# Side-chain preferences of a minibinder against a TetR family regulator

A glycine, the one amino acid without a side chain, lies within a helix at the site examined here, on a TetR family transcriptional regulator from Actinomycetota. The surrounding surface is largely helical, and a 66-residue minibinder meets it with two helices of its own. All structures and binding effects described here are computed rather than measured, and they may be mistaken.

Target sequence: MSAGRPAAGRPPAGRRRPRGAVRDGLIAAGLELARTGGPDAVVLREATRIVGVVPNAAYRHFADRDELLAAVCAAAMGELGDRMAADVARVPGERGDPTAARHRLGAIGAAYLHFAHEEPGLFATAFALPQQHPYSATGDGDDTSGPDRSPLGQLRTALDELVDAGVLDPRRRDGIEYPIWSAVHGMAVLTGKGPLRDVPGSDRRRLEALTLAFISDCLT

Starting binder sequence: KTQIEYVIEAFASAAKDMLDFMEYEVANADDDDGNGSGITEEDVRGYLEEADRMLRKMRRFAKAQQ

Backbone model:
């Protein structure tokens, strides 16, 4: 006879949810809210409703809405990073081949622009908080996390490859990621909510390709 | 205003925002106990050189399309 059989539909009193499960759930719910409504839609009460916990449970993980928003911004940036990594992985050619290195850089820029177009809510959310600037370095590279899959880290890896391949002069390497990001980001804003938001898709794709070509051409 | 001219303006606007951020980070580096970006004055100078190179190339292209 088992005295430990739990009542139907109720977890045993001695079983606790891992704290990470609720926190991760709140971030995932916030990400869903951001996808449809941008950063302004990320609110604690709606996140707790989606997860199925009482609103007070969120304060165990986030002191206020801004802390939840910061975590959701980081998750949105993570989704961009995942898309970049997938696209880079599909580029054929050995490391150090100049043509492959240029194509990997292009894939990073194209993934950025595609994400901005396909996920405008997440794109707006990823850049909602200035203190979570994508160029903010922790100074604390964690080798146990594997390759740096952040958008900036992948850009840096691609630029290092271009140096190794002899395309980019090593004297120009340090800091060149910032104007590259500015060019791609400016394009994303222009066709997102900017003056060219309603141009035909063929025009948008042409201007994106032109922007990426200017970046690649400027590296030599 | 042509589409290429809009592209140039969008880059210039994003570049100005990036420069403002970088200058803020440099100005506040001493107040940051390890949570800073690591951006240096050399990074700012390099940024200006490369951004200017890209802008000049874009402007030359736009002029040639007239």

Each mutant carries one mutation in the running best, initially the starting binder, and is compared with it. Residues numbered above 66 belong to the target, and all others named here belong to the binder.

## 1. Alanine 10 to tryptophan

Ala10, on the binder's first helix, rests against Gly186 and Leu190 of the target. With tryptophan here, the mutant is likely a far poorer binder than the running best. No reliable bound structure emerges, presumably because the space over the glycine accepts a methyl group but not an indole ring.

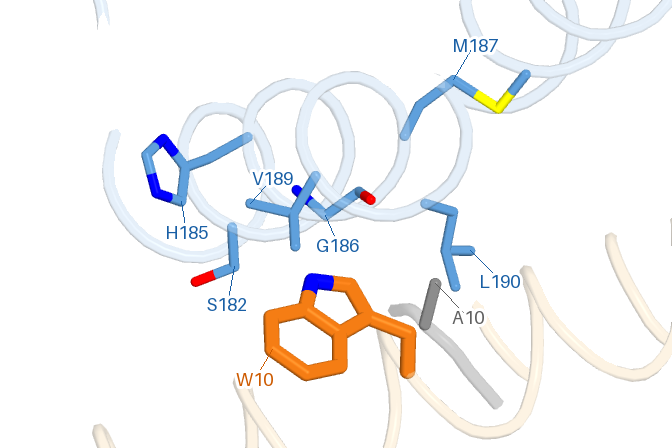
Alanine 10 to tryptophan, with the old side chain in gray, the new one in orange and target residues, including Gly186 and Leu190, in blue. These views use one predicted model apiece and draw its polar contacts as dashes; a bond that most other predictions lack is treated as absent in the text.

## 2. Alanine 15 to leucine

Ala15, on the same helix, only grazes the target's Ser182. Its mutation to leucine is flagged for a large predicted loss of affinity. The binder can no longer be placed with confidence, which suggests that a lightly touching position may still lack room for a branched side chain.

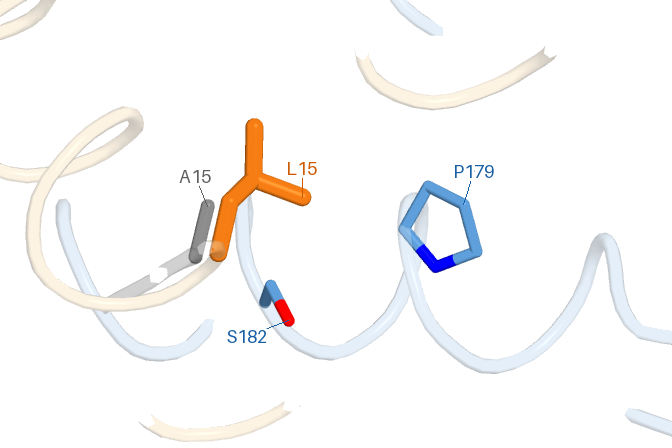
Alanine 15 to leucine, beside target Pro179 and Ser182.

## 3. Alanine 10 to leucine

Leucine, smaller than tryptophan, now replaces the alanine facing the target's Gly186 and Leu190. The mutation is predicted to leave a much weaker binder. Again the model settles on no convincing complex, so even moderate bulk probably holds the two helices apart.

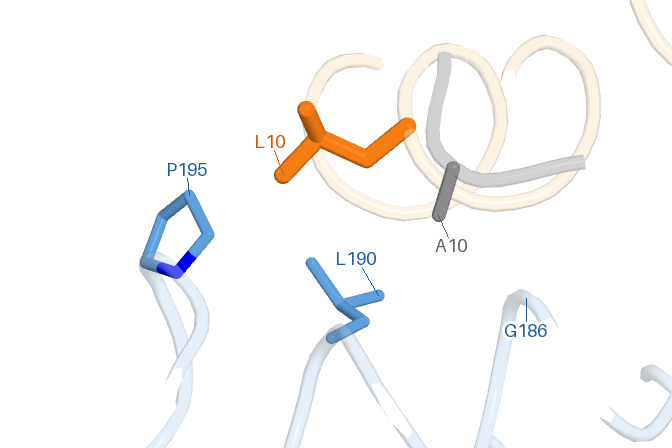
Alanine 10 to leucine, laid onto the earlier design's pose, with target Gly186, Leu190 and Pro195.

## 4. Phenylalanine 21 to glutamine

Phe21 of the first helix lies against His133 and Tyr135 in a target loop. In the predictions, the glutamine mutant performs worse than the running best. Gln21 keeps only the Tyr135 contact, while Met18 also loses His133 and Tyr47 loses its hydrogen bond to Ser182. A flexible amide is plausibly a poorer partner than a phenyl ring for two aromatic residues.

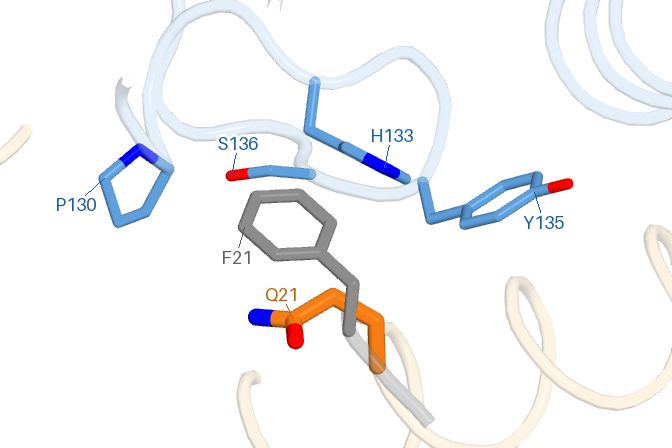
Phenylalanine 21 to glutamine, near target His133 and Tyr135.

## 5. Glutamate 50 to aspartate

Glu50, on the second helix, forms a salt bridge with the target's Arg172 and leans on Ile176 and Pro179. The aspartate mutant is expected to lose a great deal of affinity. Although the charge is conserved, no dependable binding mode is found. Aspartate is one methylene shorter and less suited to helices, and either property could be responsible.

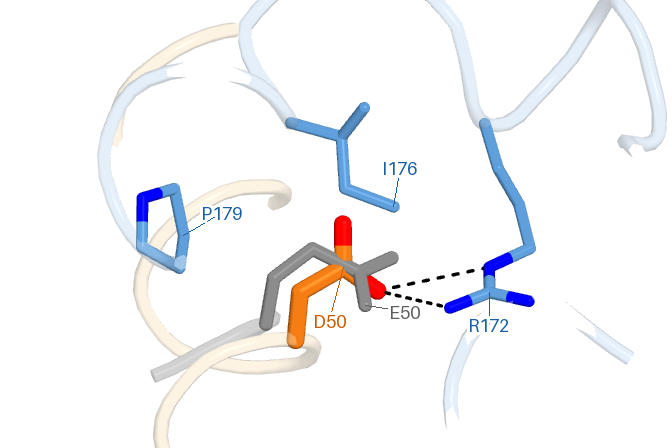
Glutamate 50 to aspartate, with target Arg172, Ile176 and Pro179.

## 6. Glutamine 3 to proline

Near the start of the first helix, Gln3 touches the target's Leu196 and Leu207 and hydrogen-bonds to Asp203 and Arg206. Proline here likely makes a far poorer binder than the running best. The complex is too uncertain to yield contacts, but proline's side chain cannot form those hydrogen bonds and may also distort the helix.

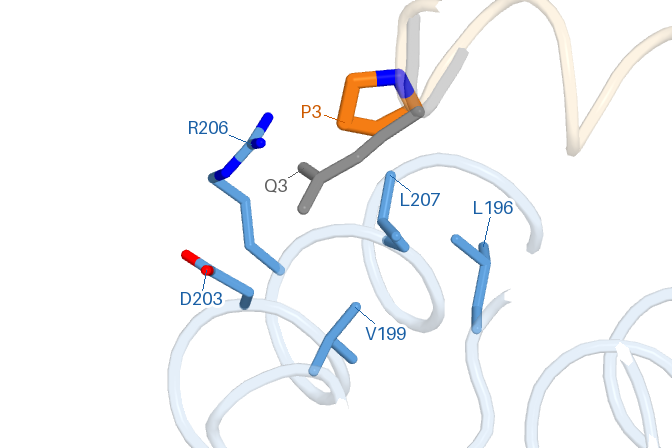
Glutamine 3 to proline, among target Leu196, Asp203, Arg206 and Leu207.

## 7. Glutamate 50 to phenylalanine

Phenylalanine replaces the glutamate that pairs with the target's Arg172 and touches Ile176 and Pro179. The prediction flags a gain in affinity, and this mutant becomes the running best.

Phe50 gives up the salt bridge, keeps Ile176 and Pro179, and reaches Ile180, Cys218 and Leu219. Elsewhere, Ile39 meets Tyr178, and Asp43 hydrogen-bonds to the backbone of Gly175 while approaching the like-charged Asp174. Tyr47 loses its bond to Ser182, and Met54 its contact with Pro179. Covering this nonpolar patch appears to be worth more than the charge pair, a reading that also fits the poor result with the short aspartate.

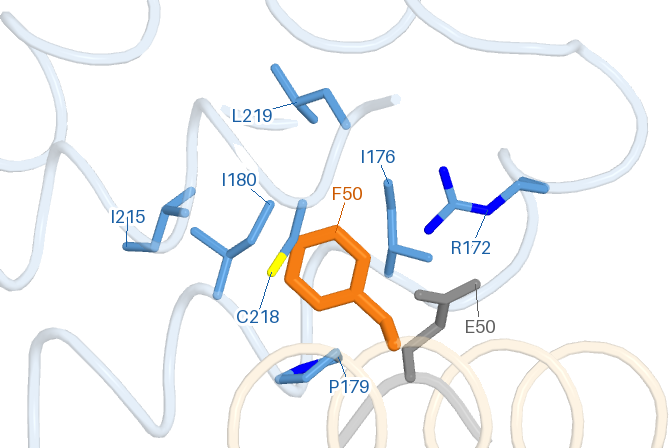
Glutamate 50 to phenylalanine, with target Arg172, Ile176, Pro179, Ile180, Cys218 and Leu219.

## 8. Alanine 10 to leucine

Leucine again replaces Ala10 opposite the target's Gly186 and Leu190, this time alongside Phe50. The mutation leaves a binder computed to be much weaker. Here a complex is obtained, with Leu10 touching the same two residues. However, Val7 moves from Leu207 to Met187, Ala14 leaves Ser182, and Lys57 loses a salt bridge to Asp217. The extra bulk seems to be accommodated at the expense of contacts on both binder helices.

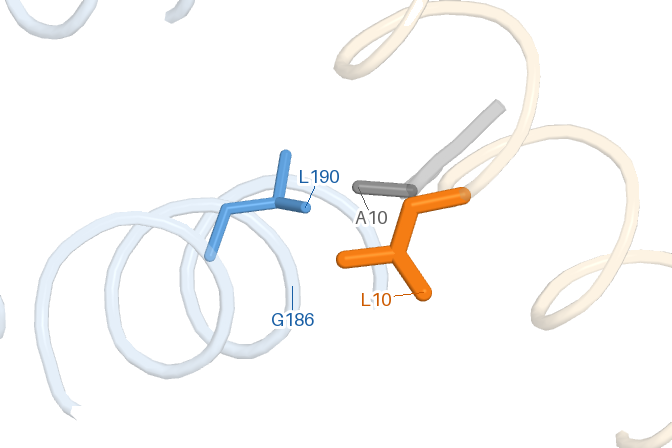
Alanine 10 to leucine, opposite target Gly186 and Leu190.

## 9. Isoleucine 39 to glutamate

Ile39, in the loop between the binder's helices, sits against the target's Tyr178. The glutamate mutant is modelled as performing worse than the running best. Glu39 makes no lasting contact with the target, probably because a carboxylate prefers solvent to an aromatic face.

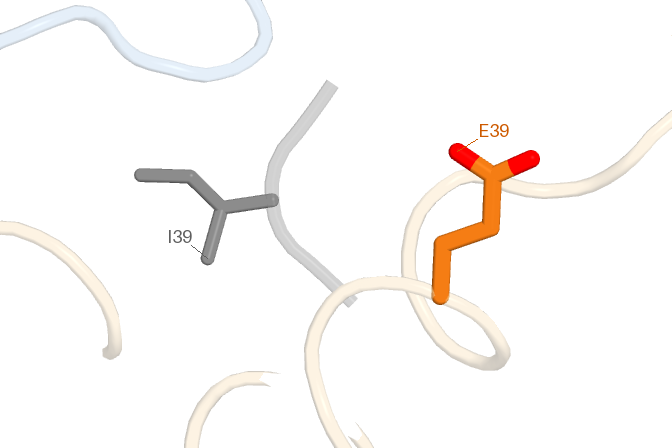
Isoleucine 39 to glutamate, with the old binder laid onto the new pose and no target residue near enough to draw.

## 10. Alanine 14 to glutamate

Ala14, one turn along from Ala10, touches the target's Ser182. The glutamate mutant is predicted to gain affinity, and Glu14 is carried forward with Phe50. The longer side chain retains Ser182, adds Gly186 and hydrogen-bonds to Tyr135. Its methylenes probably supply packing while its carboxylate reaches a polar partner that alanine cannot.

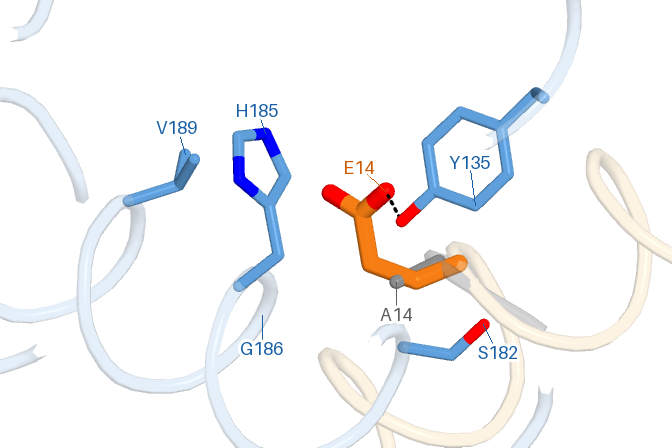
Alanine 14 to glutamate, with target Tyr135, Ser182, His185 and Gly186.

## 11. Glycine 36 to leucine

Gly36, in the binder's loop, makes only glancing contact with the target's Gly139. With leucine here, the binder is likely on par with the running best, and the mutation is not kept. Leu36 merely brushes His133, which suggests that it buries little surface. Tyr47 regains its hydrogen bond to Ser182 without evident benefit.

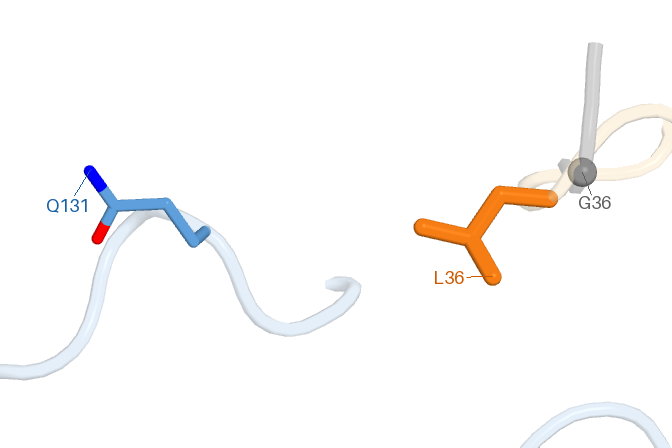
Glycine 36 to leucine, near target Gln131.

## 12. Glutamine 3 to tyrosine

In the running best, Gln3 contacts the target's Leu196 and Leu207 and bonds to both Asp203 and Arg206. Tyrosine is flagged as probably neutral for affinity, so glutamine stays. Tyr3 adds Val199 and keeps the hydrogen bond to Asp203, but loses the one to Arg206. The added packing may offset the lost bond, a trade that proline presumably cannot make.

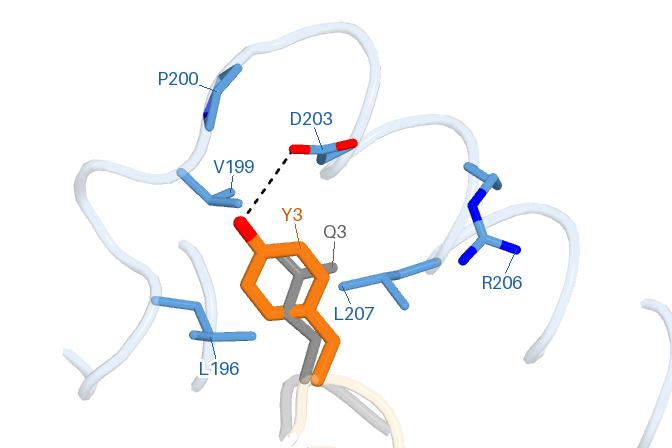
Glutamine 3 to tyrosine, among target Leu196, Val199, Asp203, Arg206 and Leu207.

## 13. Aspartate 43 to threonine

Asp43, early in the second helix, hydrogen-bonds to the backbone of the target's Gly175 but lies near the negative Asp174. Threonine is predicted to leave an equally good binder and is not adopted. Thr43 touches Tyr178 instead, and Met54 loses contact with Ala183. Relief from repulsion may roughly cancel the loss of the hydrogen bond.

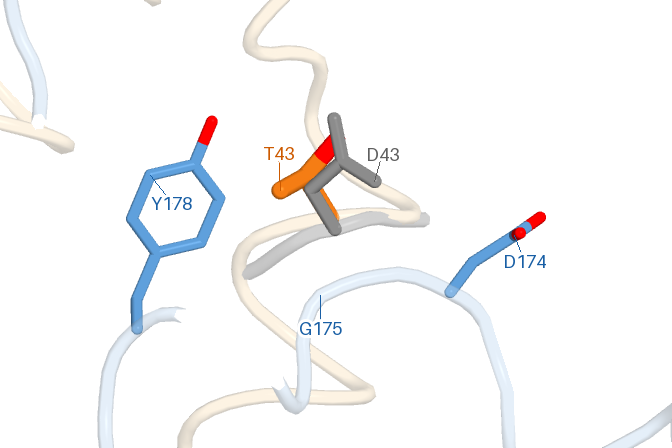
Aspartate 43 to threonine, with target Asp174, Gly175 and Tyr178.

## 14. Glutamate 42 to lysine

The neighbouring Glu42 also places a negative charge against the target's Asp174. In the model, the lysine mutant performs on par with the running best, which remains unchanged. Lys42 turns the like-charge pair into a salt bridge, so the contacts alone do not explain the result. Water may screen both interactions at this edge of the site.

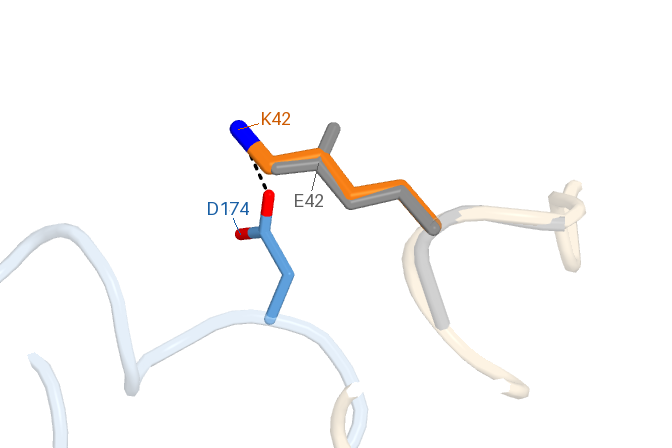
Glutamate 42 to lysine, beside target Asp174.

## 15. Tyrosine 47 to phenylalanine

Tyr47, on the second helix, lies against the target's Tyr178 and Pro179, and in the running best it has no hydrogen bond to Ser182. The phenylalanine mutant is expected to gain affinity and becomes the running best. Phe47 keeps both contacts, and Glu14 now also touches His185. Removing the hydroxyl may spare the cost of burying an unpaired polar group, although the ring's unchanged contacts cannot confirm this.

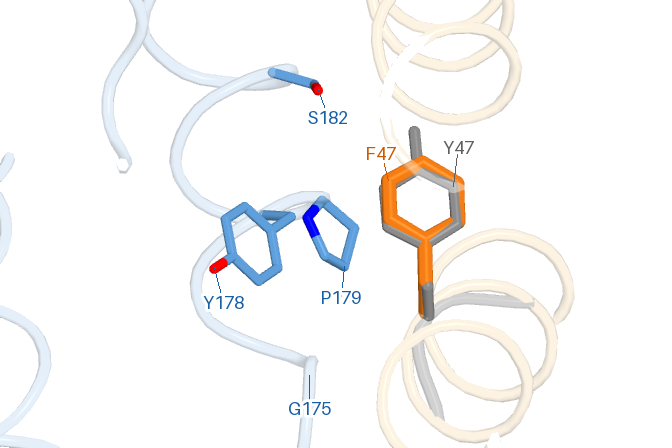
Tyrosine 47 to phenylalanine, with target Tyr178, Pro179 and Ser182.

## 16. Tyrosine 6 to arginine

Tyr6, on the first helix, covers the target's Leu190, Pro195 and Leu196. Arginine here likely gives a far poorer binder than the running best. Arg6 finds no stable partner and the binder shifts, losing the contact of Met54 with Ala183 and the salt bridge of Lys57 with Asp217. The ring probably anchors this end of the helix on a nonpolar patch ill suited to a charge.

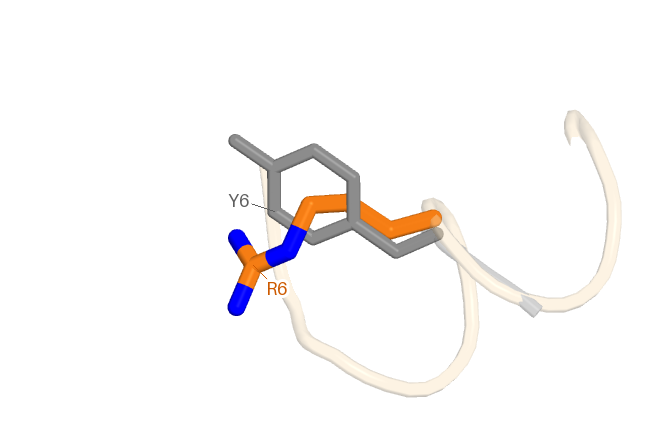
Tyrosine 6 to arginine, with the old binder laid onto the new pose and no target residue near enough to draw.

## What the target wants from a binder

The best design overall combines glutamate 50 to phenylalanine, alanine 14 to glutamate and tyrosine 47 to phenylalanine. It is predicted to bind far better than the starting design, and its interface is modelled with confidence.

Final binder sequence: KTQIEYVIEAFASEAKDMLDFMEYEVANADDDDGNGSGITEEDVRGFLEFADRMLRKMRRFAKAQQ

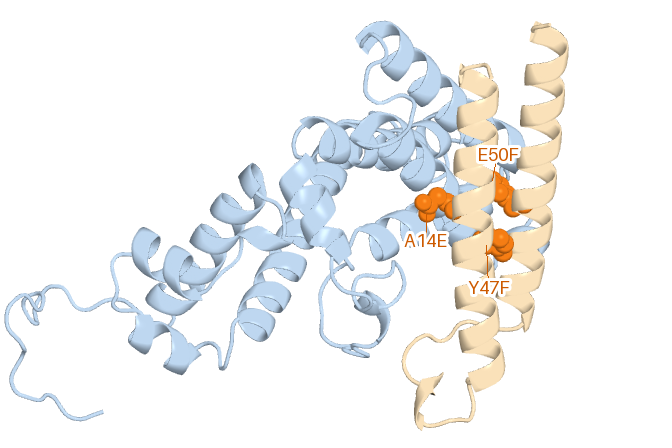
The whole final complex, with the target in pale blue, the binder in pale orange and the side chains that differ from the start as orange spheres.

The predictions favor aromatic binder residues at four places: Tyr6 on the target's Leu190, Pro195 and Leu196; Phe21 on His133 and Tyr135; Phe47 on Tyr178 and Pro179; and Phe50 on Ile176, Pro179, Ile180 and Cys218. Nonpolar Ile39 adds cover for Tyr178. Met54, Met58 and Phe61 gather around the target's Phe214, although no mutant tests them.

Along the first helix, the predictions favor alanine at position 10, over the target's glycine, and at position 15. Position 14 does better with the reach of glutamate, which in the final model lies on Ser182, His185 and Gly186 but no longer shows the hydrogen bond to Tyr135. Position 3 accepts glutamine or tyrosine, both of which pack and bond to Asp203.

The computed results argue against bulk at binder positions 10 and 15, proline at 3, arginine at 6, glutamine at 21, glutamate at 39 and aspartate at 50. Adjusting charge near the target's Asp174 makes little predicted difference, so close fit and nonpolar coverage appear to matter more here than salt bridges.